Mutating a minibinder against a bacterial DUF1579 domain-containing protein

The starting design is a 75-residue, three-helix minibinder that lays its phenylalanine-rich second helix across the target, a bacterial DUF1579 domain-containing protein. Every structure and outcome here is computed, and none comes from a measurement.

Target sequence: MTKSKFETSLESGVHHQLQALTGTWKGITKTWFEPNILADESEMSGTIRAILGGSFLLHEYEGSIDGKPFKGVAIYGFDIPNSKAEAFWIDSFHMGTGMMLSNGTPTDNGFNVLGQYSVPEYPAPWNWRTVAELADENTLIITAYNISPEGQEDKATETVYKRIS

Starting design: EESLLEKVKNRLKDLLSALEKEEDSDGDDDVIKNIKKLAKMLFFFFFFFFFFFFDDDDEDIKEEIKELANEIINR

On binder helix 2, F43, F44, F47 and F48 cover a patch around target Y117, V119, Y122 and W126, while F45, F49 and F53 gather around target F93. From helix 1, L4 reaches target F33 and D66, and R11 forms a salt bridge with target E34.

Each mutant is made from the template, the best design so far, and its mutations are carried forward only if it replaces that template. Residues belong to the binder unless marked as the target's.

1. What do L42->A, F47->W, F49->L and F54->L do to the starting design? Result: The mutant is less likely to bind, by the model. W47 and L49 keep their predecessors' partners, but A42 loses a faint contact with target F33 and E34, and L54 leaves target K68. Thinner packing may be the cost, though no single mutation can be blamed.

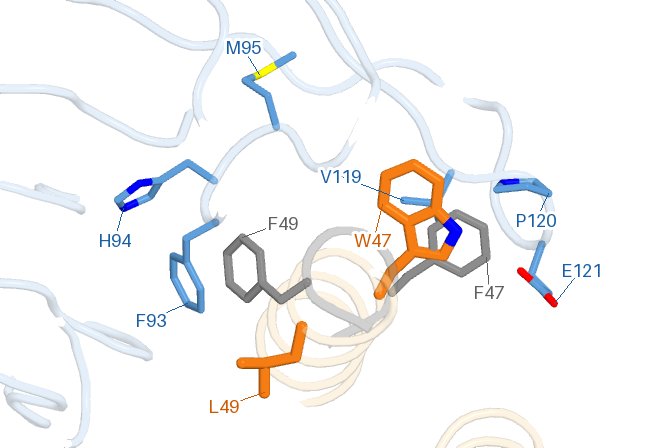
F47->W and F49->L near target F93, V119 and P120, with old side chains gray, new ones orange and target residues blue. These views use one predicted model apiece and draw its polar contacts as dashes; a bond that most other predictions lack is treated as absent in the text.

2. How does a mutant with L4->N, F47->P, F48->W and F53->L fare? Result: The model rates it far less likely to bind. The original residues touch target F33, V119, Y117 and F93, among others, but the mutant cannot be placed reliably, so its contacts are unknown. Proline, which lacks a backbone amide hydrogen, may disrupt helix 2.

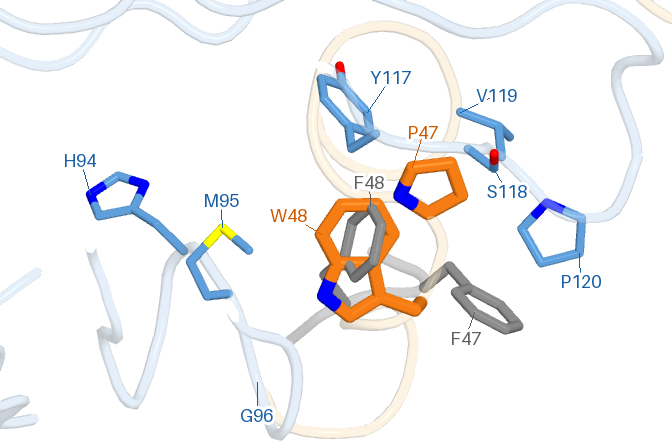
F48->W and F47->P beside target Y117, V119 and P120.

3. What follows from K37->H, F43->Y, F44->I and F49->I? Result: This mutant is predicted to be more likely to bind and becomes the template. H37 trades a hydrogen bond to target Q152 for contact with target W126, and Y43 adds a hydrogen bond to target E121. I44 stays against target V119, Y122 and W126, while I49 moves from target F93 to target M95 and Y117. Smaller hydrophobic side chains may fit better here, but the four mutations share the credit.

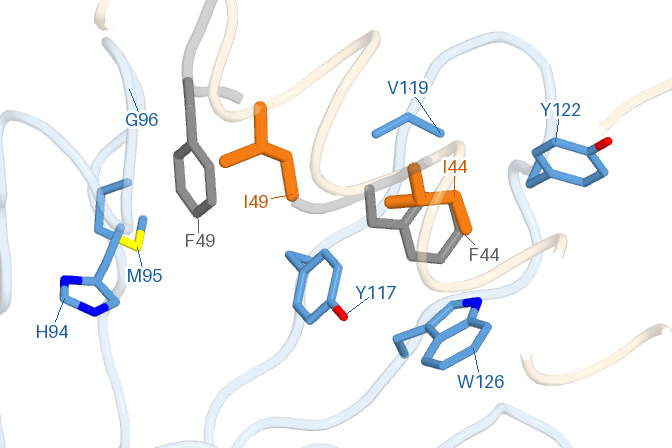
F44->I and F49->I among target M95, Y117, V119, Y122 and W126.

4. Where do F47->L and F48->T lead? Result: Binding becomes more likely, by the model, and both join the template. F47 has no lasting contact in the previous template, whereas L47 meets target V119, E121 and Y122. Position 48 shifts from target V119, P120 and E121 to target Y117 and V119, and K40 gains a salt bridge with target E150. Removing the bulky rings plausibly lets the helix settle against this patch.

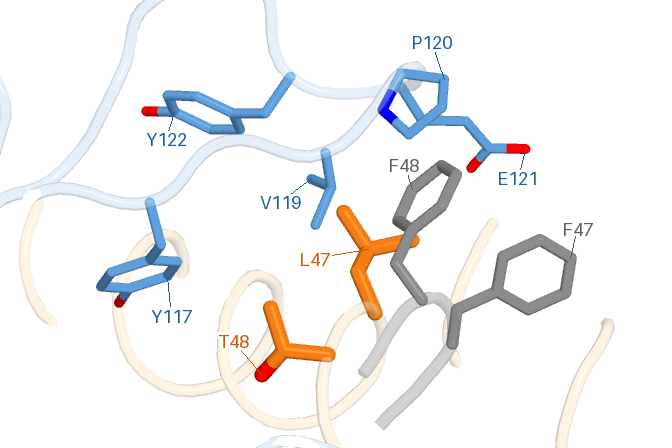
F48->T and F47->L with target Y117, V119, E121 and Y122.

5. What happens with L38->S and M41->S? Result: The model finds the mutant more likely to bind, making it the template. L38 rests on target P35, which S38 only grazes. S41 keeps methionine's contact with target E34 but gives up target P35, W126 and D154. Those losses do not explain the gain, which may come from adjustments elsewhere, including a new salt bridge between K7 and target D66.

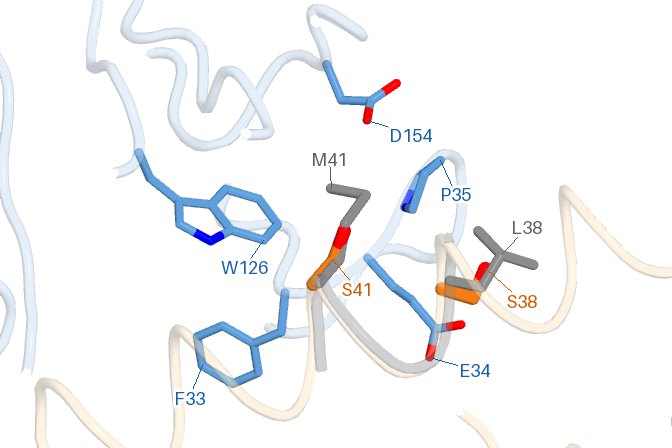
M41->S and L38->S near target E34, P35, W126 and D154.

6. How do K7->Q and I49->V compare with the template? Result: The predicted chance of binding is about the same, so the template stays. Q7 loses the salt bridge to target D66. V49 touches target F93, as I49 now does, and adds target H94. The bridge seems dispensable, or new contacts offset its loss.

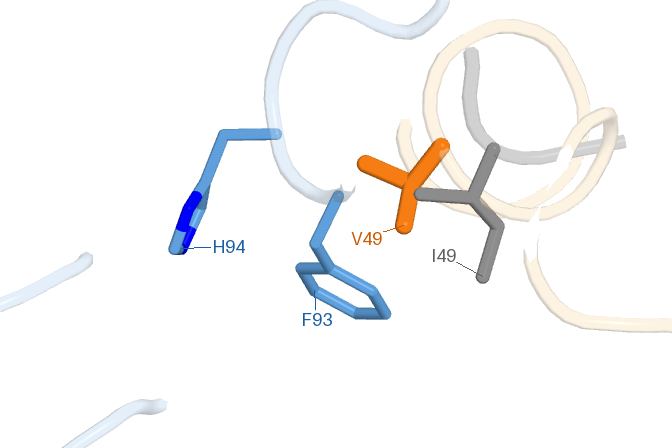
I49->V beside target F93 and H94.

7. What is the effect of L42->K, I44->V, F45->G and F53->W? Result: By the model, binding is far less likely. K42 forms a salt bridge with target E34, but neither it nor G45 retains contact with target F33. V44 loses target Y122, while W53 keeps target K68 and F93. Uncovering target F33 probably hurts, and flexible glycine may also loosen the helix.

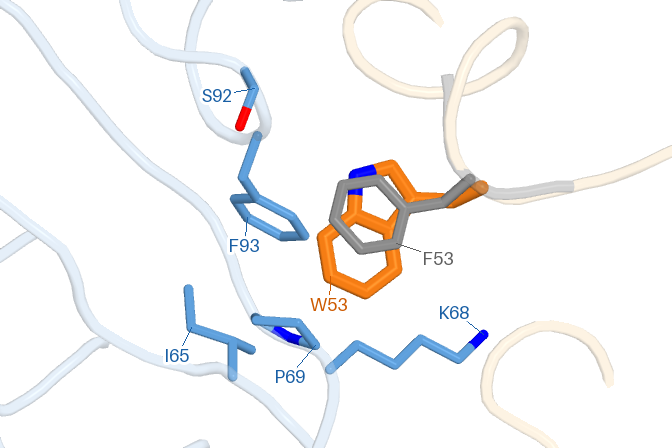
F53->W with target I65, K68 and F93.

8. What comes of S41->I, L42->E, F45->N and F53->D? Result: The mutant is computed to be less likely to bind. I41 turns from target E34 to target W126, and E42 leaves target F33 while placing its negative charge near target E34. N45 hydrogen-bonds to the backbone of target F33, and D53 pairs with target K68 but loses target F93. The new polar bonds apparently do not make up for the lost hydrophobic contact.

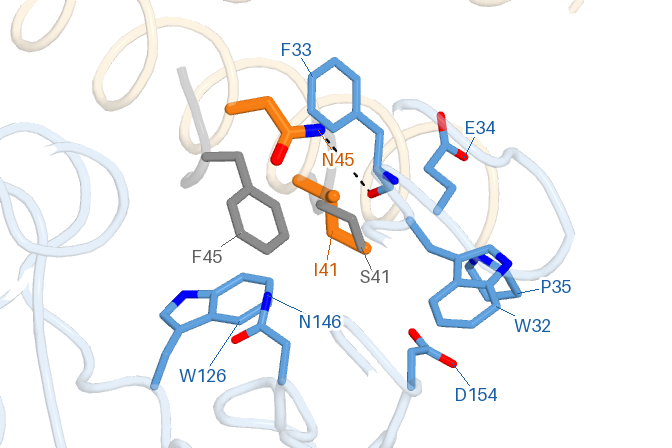
S41->I and F45->N near target F33, E34 and W126.

9. How does the template respond to S3->T and D29->E? Result: It remains about as likely to bind in the model, and neither mutation is kept. Position 3 only brushes target D66 with either side chain, and position 29 has no stable target partner before or after.

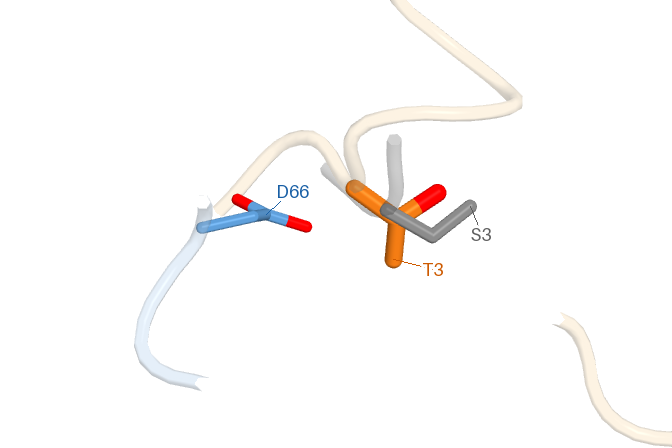
S3->T beside target D66.

10. What if S3->T is paired with D14->E? Result: The predicted likelihood of binding hardly moves, and the template stands. T3 skims target D66 just as serine does, while neither acid at position 14 engages the target. Conservative changes at the periphery appear tolerated.

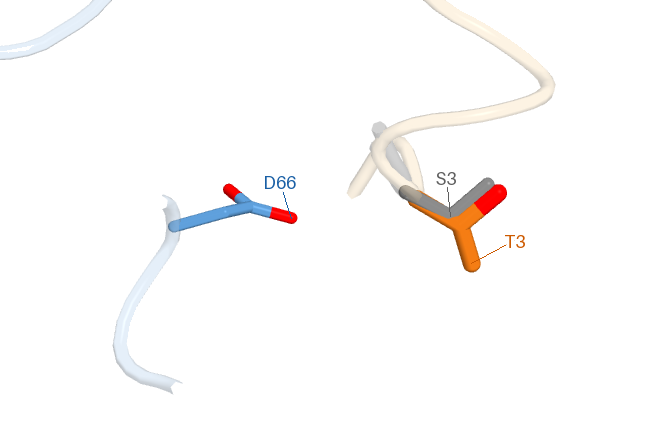
S3->T shown with target D66.

11. What do E2->I, R11->Y, S41->P and L47->I do together? Result: They make binding far less likely, by the model. I2 loses a marginal contact with target D66, Y11 replaces the salt bridge to target E34 with a hydrogen bond, and I47 loses target Y122. P41 moves from target E34 to target W126. Proline within helix 2 is a plausible cause, though it is not tested alone.

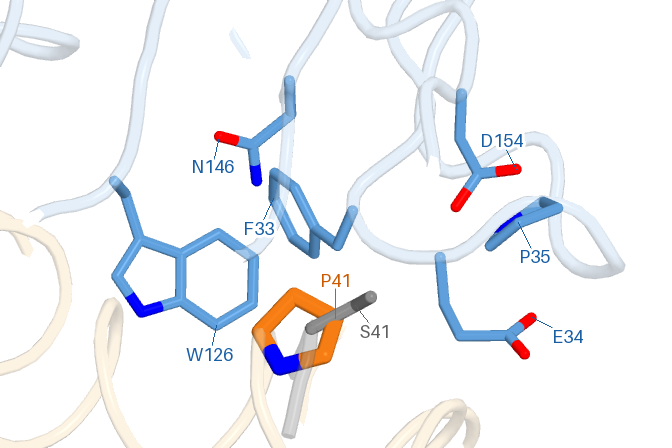
S41->P among target F33, E34, P35 and W126.

12. How do K7->R and K40->R fare? Result: The model sees little difference, and the template is unchanged. R7 keeps the salt bridge to target D66 and adds a hydrogen bond to the backbone of target A39. R40 stays on target W126 but loses the bridge to target E150. The gain and loss may cancel, or both may be minor.

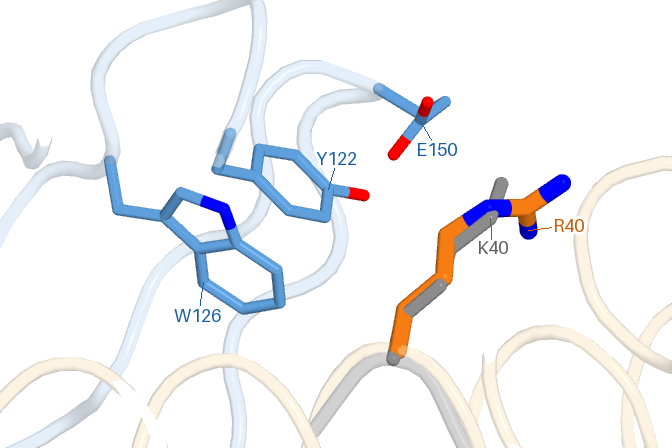
K40->R near target Y122, W126 and E150.

13. What follows from L4->E and L42->F? Result: Binding is predicted to be less likely. L4 lies against target F33, D66 and F93, and E4 gives up that packing, pairing with target K68 but sitting near the like charge of target D66. F42 keeps target F33 and loses target E34. A charge probably suits the partly aromatic site at position 4 poorly, though F42 may contribute.

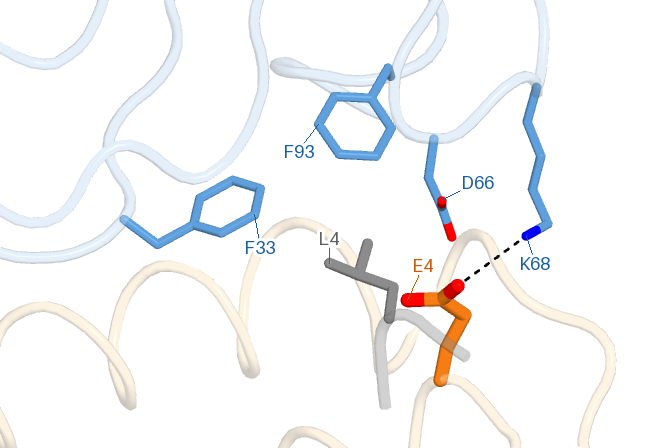
L4->E with target F33, D66, K68 and F93.

14. What happens with K7->Y, L42->K, F45->M and I49->M? Result: The model judges this mutant far less likely to bind. Y7 swaps the bridge to target D66 for contact with target F33 and E34, and K42 loses target F33. M45 and M49 keep their partners, but the binder shifts, and H37 loses its hydrogen bonds to target Q152 and D154. The overlap with mutant 7 casts suspicion on K42 without isolating it.

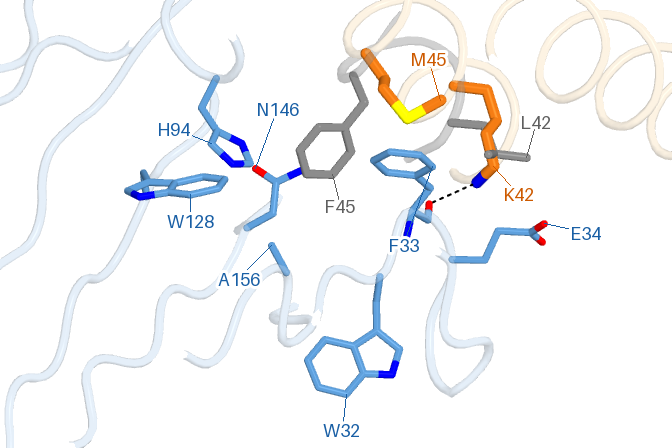
F45->M and L42->K near target W32, F33 and E34.

15. Where do S41->D, L47->V, I49->L and F52->L lead? Result: In the prediction, the mutant is less likely to bind. D41 stays by target E34 and brings a negative charge close to target D154. V47 loses leucine's hold on target V119, E121 and Y122, L49 moves from target F93 to target Y117, and L52 loses target G96. Repulsion and reduced reach could both matter.

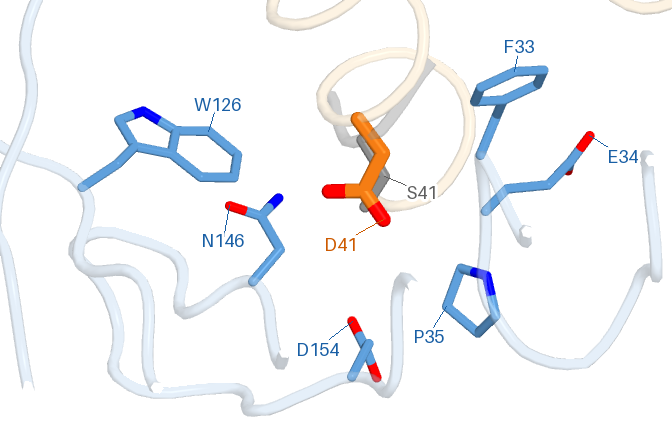
S41->D beside target E34, W126 and D154.

16. What is the effect of L4->V and L42->I? Result: Binding is about equally likely, by the model, so neither is adopted. V4 retains only target D66, and I42 only target E34. Both leave target F33, but F50 now reaches that ring, which may compensate.

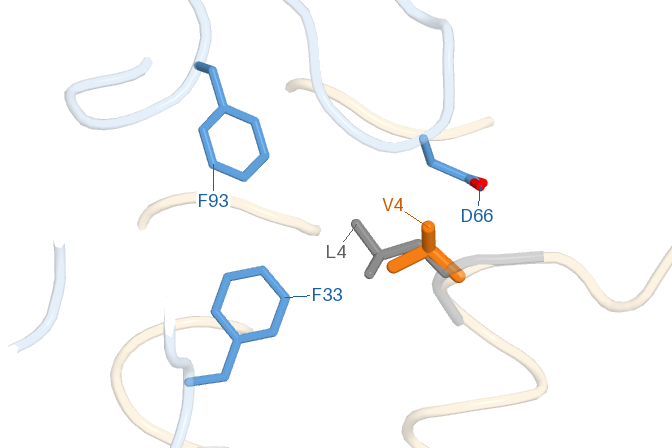
L4->V near target F33, D66 and F93.

17. How does a mutant with H37->A and F52->Y compare? Result: Its modelled chance of binding is much the same, and the template stays. A37 gives up the hydrogen bonds to target Q152 and D154, and Y52 leaves target G96 and T97. These contacts seem nonessential, although new hydrogen bonds from S38 and S41 may mask their loss.

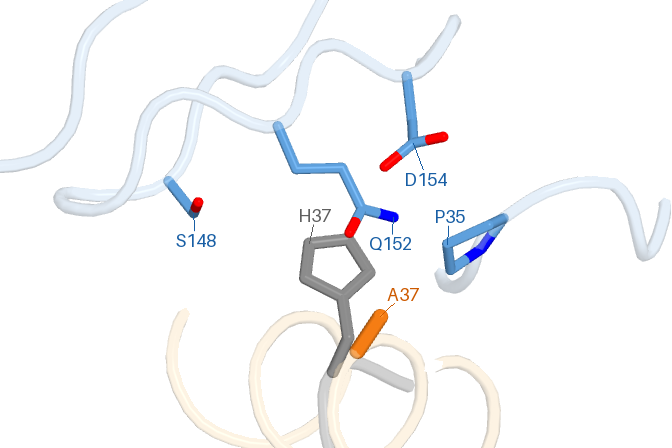
H37->A with target P35, Q152 and D154.

The best design is mutant 5, which carries K37->H, L38->S, M41->S, F43->Y, F44->I, F47->L, F48->T and F49->I. By the model, it is far more likely to bind than the starting design, and its interface is predicted with confidence.

Final design: EESLLEKVKNRLKDLLSALEKEEDSDGDDDVIKNIKHSAKSLYIFFLTIFFFFFDDDDEDIKEEIKELANEIINR

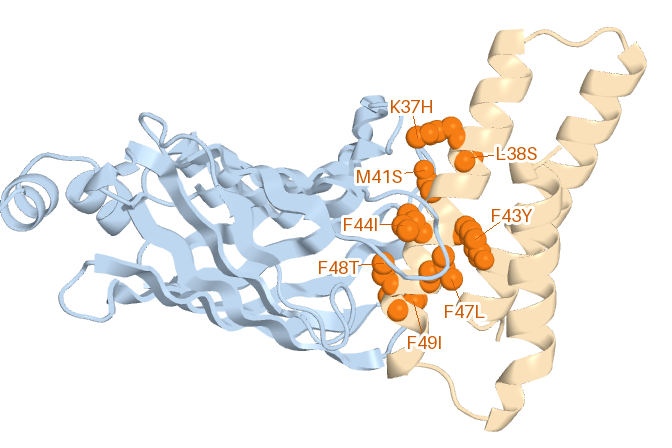
The whole final complex, with the target pale blue, the binder pale orange and side chains that differ from the start as orange spheres.

The predictions favor an unbroken helix 2 that covers the target's aromatic patches, although mutations always come in groups, so each position's preference is an inference. Against target Y117, V119, Y122 and W126, they favor Y43 alongside smaller side chains in place of phenylalanine: I44, L47 and T48. Around target F33 and F93, they favor aliphatic residues at 4 and 42, isoleucine or valine at 49, and phenylalanine at 45 and 53. Small, neutral serines suit 38 and 41 beside target E34, while the polar contacts from 7, 37 and 40 appear more negotiable. The predictions argue against proline or glycine along the binding face of helix 2, either charge at 42, and acidic side chains at 4 or 41, near target D66 and D154.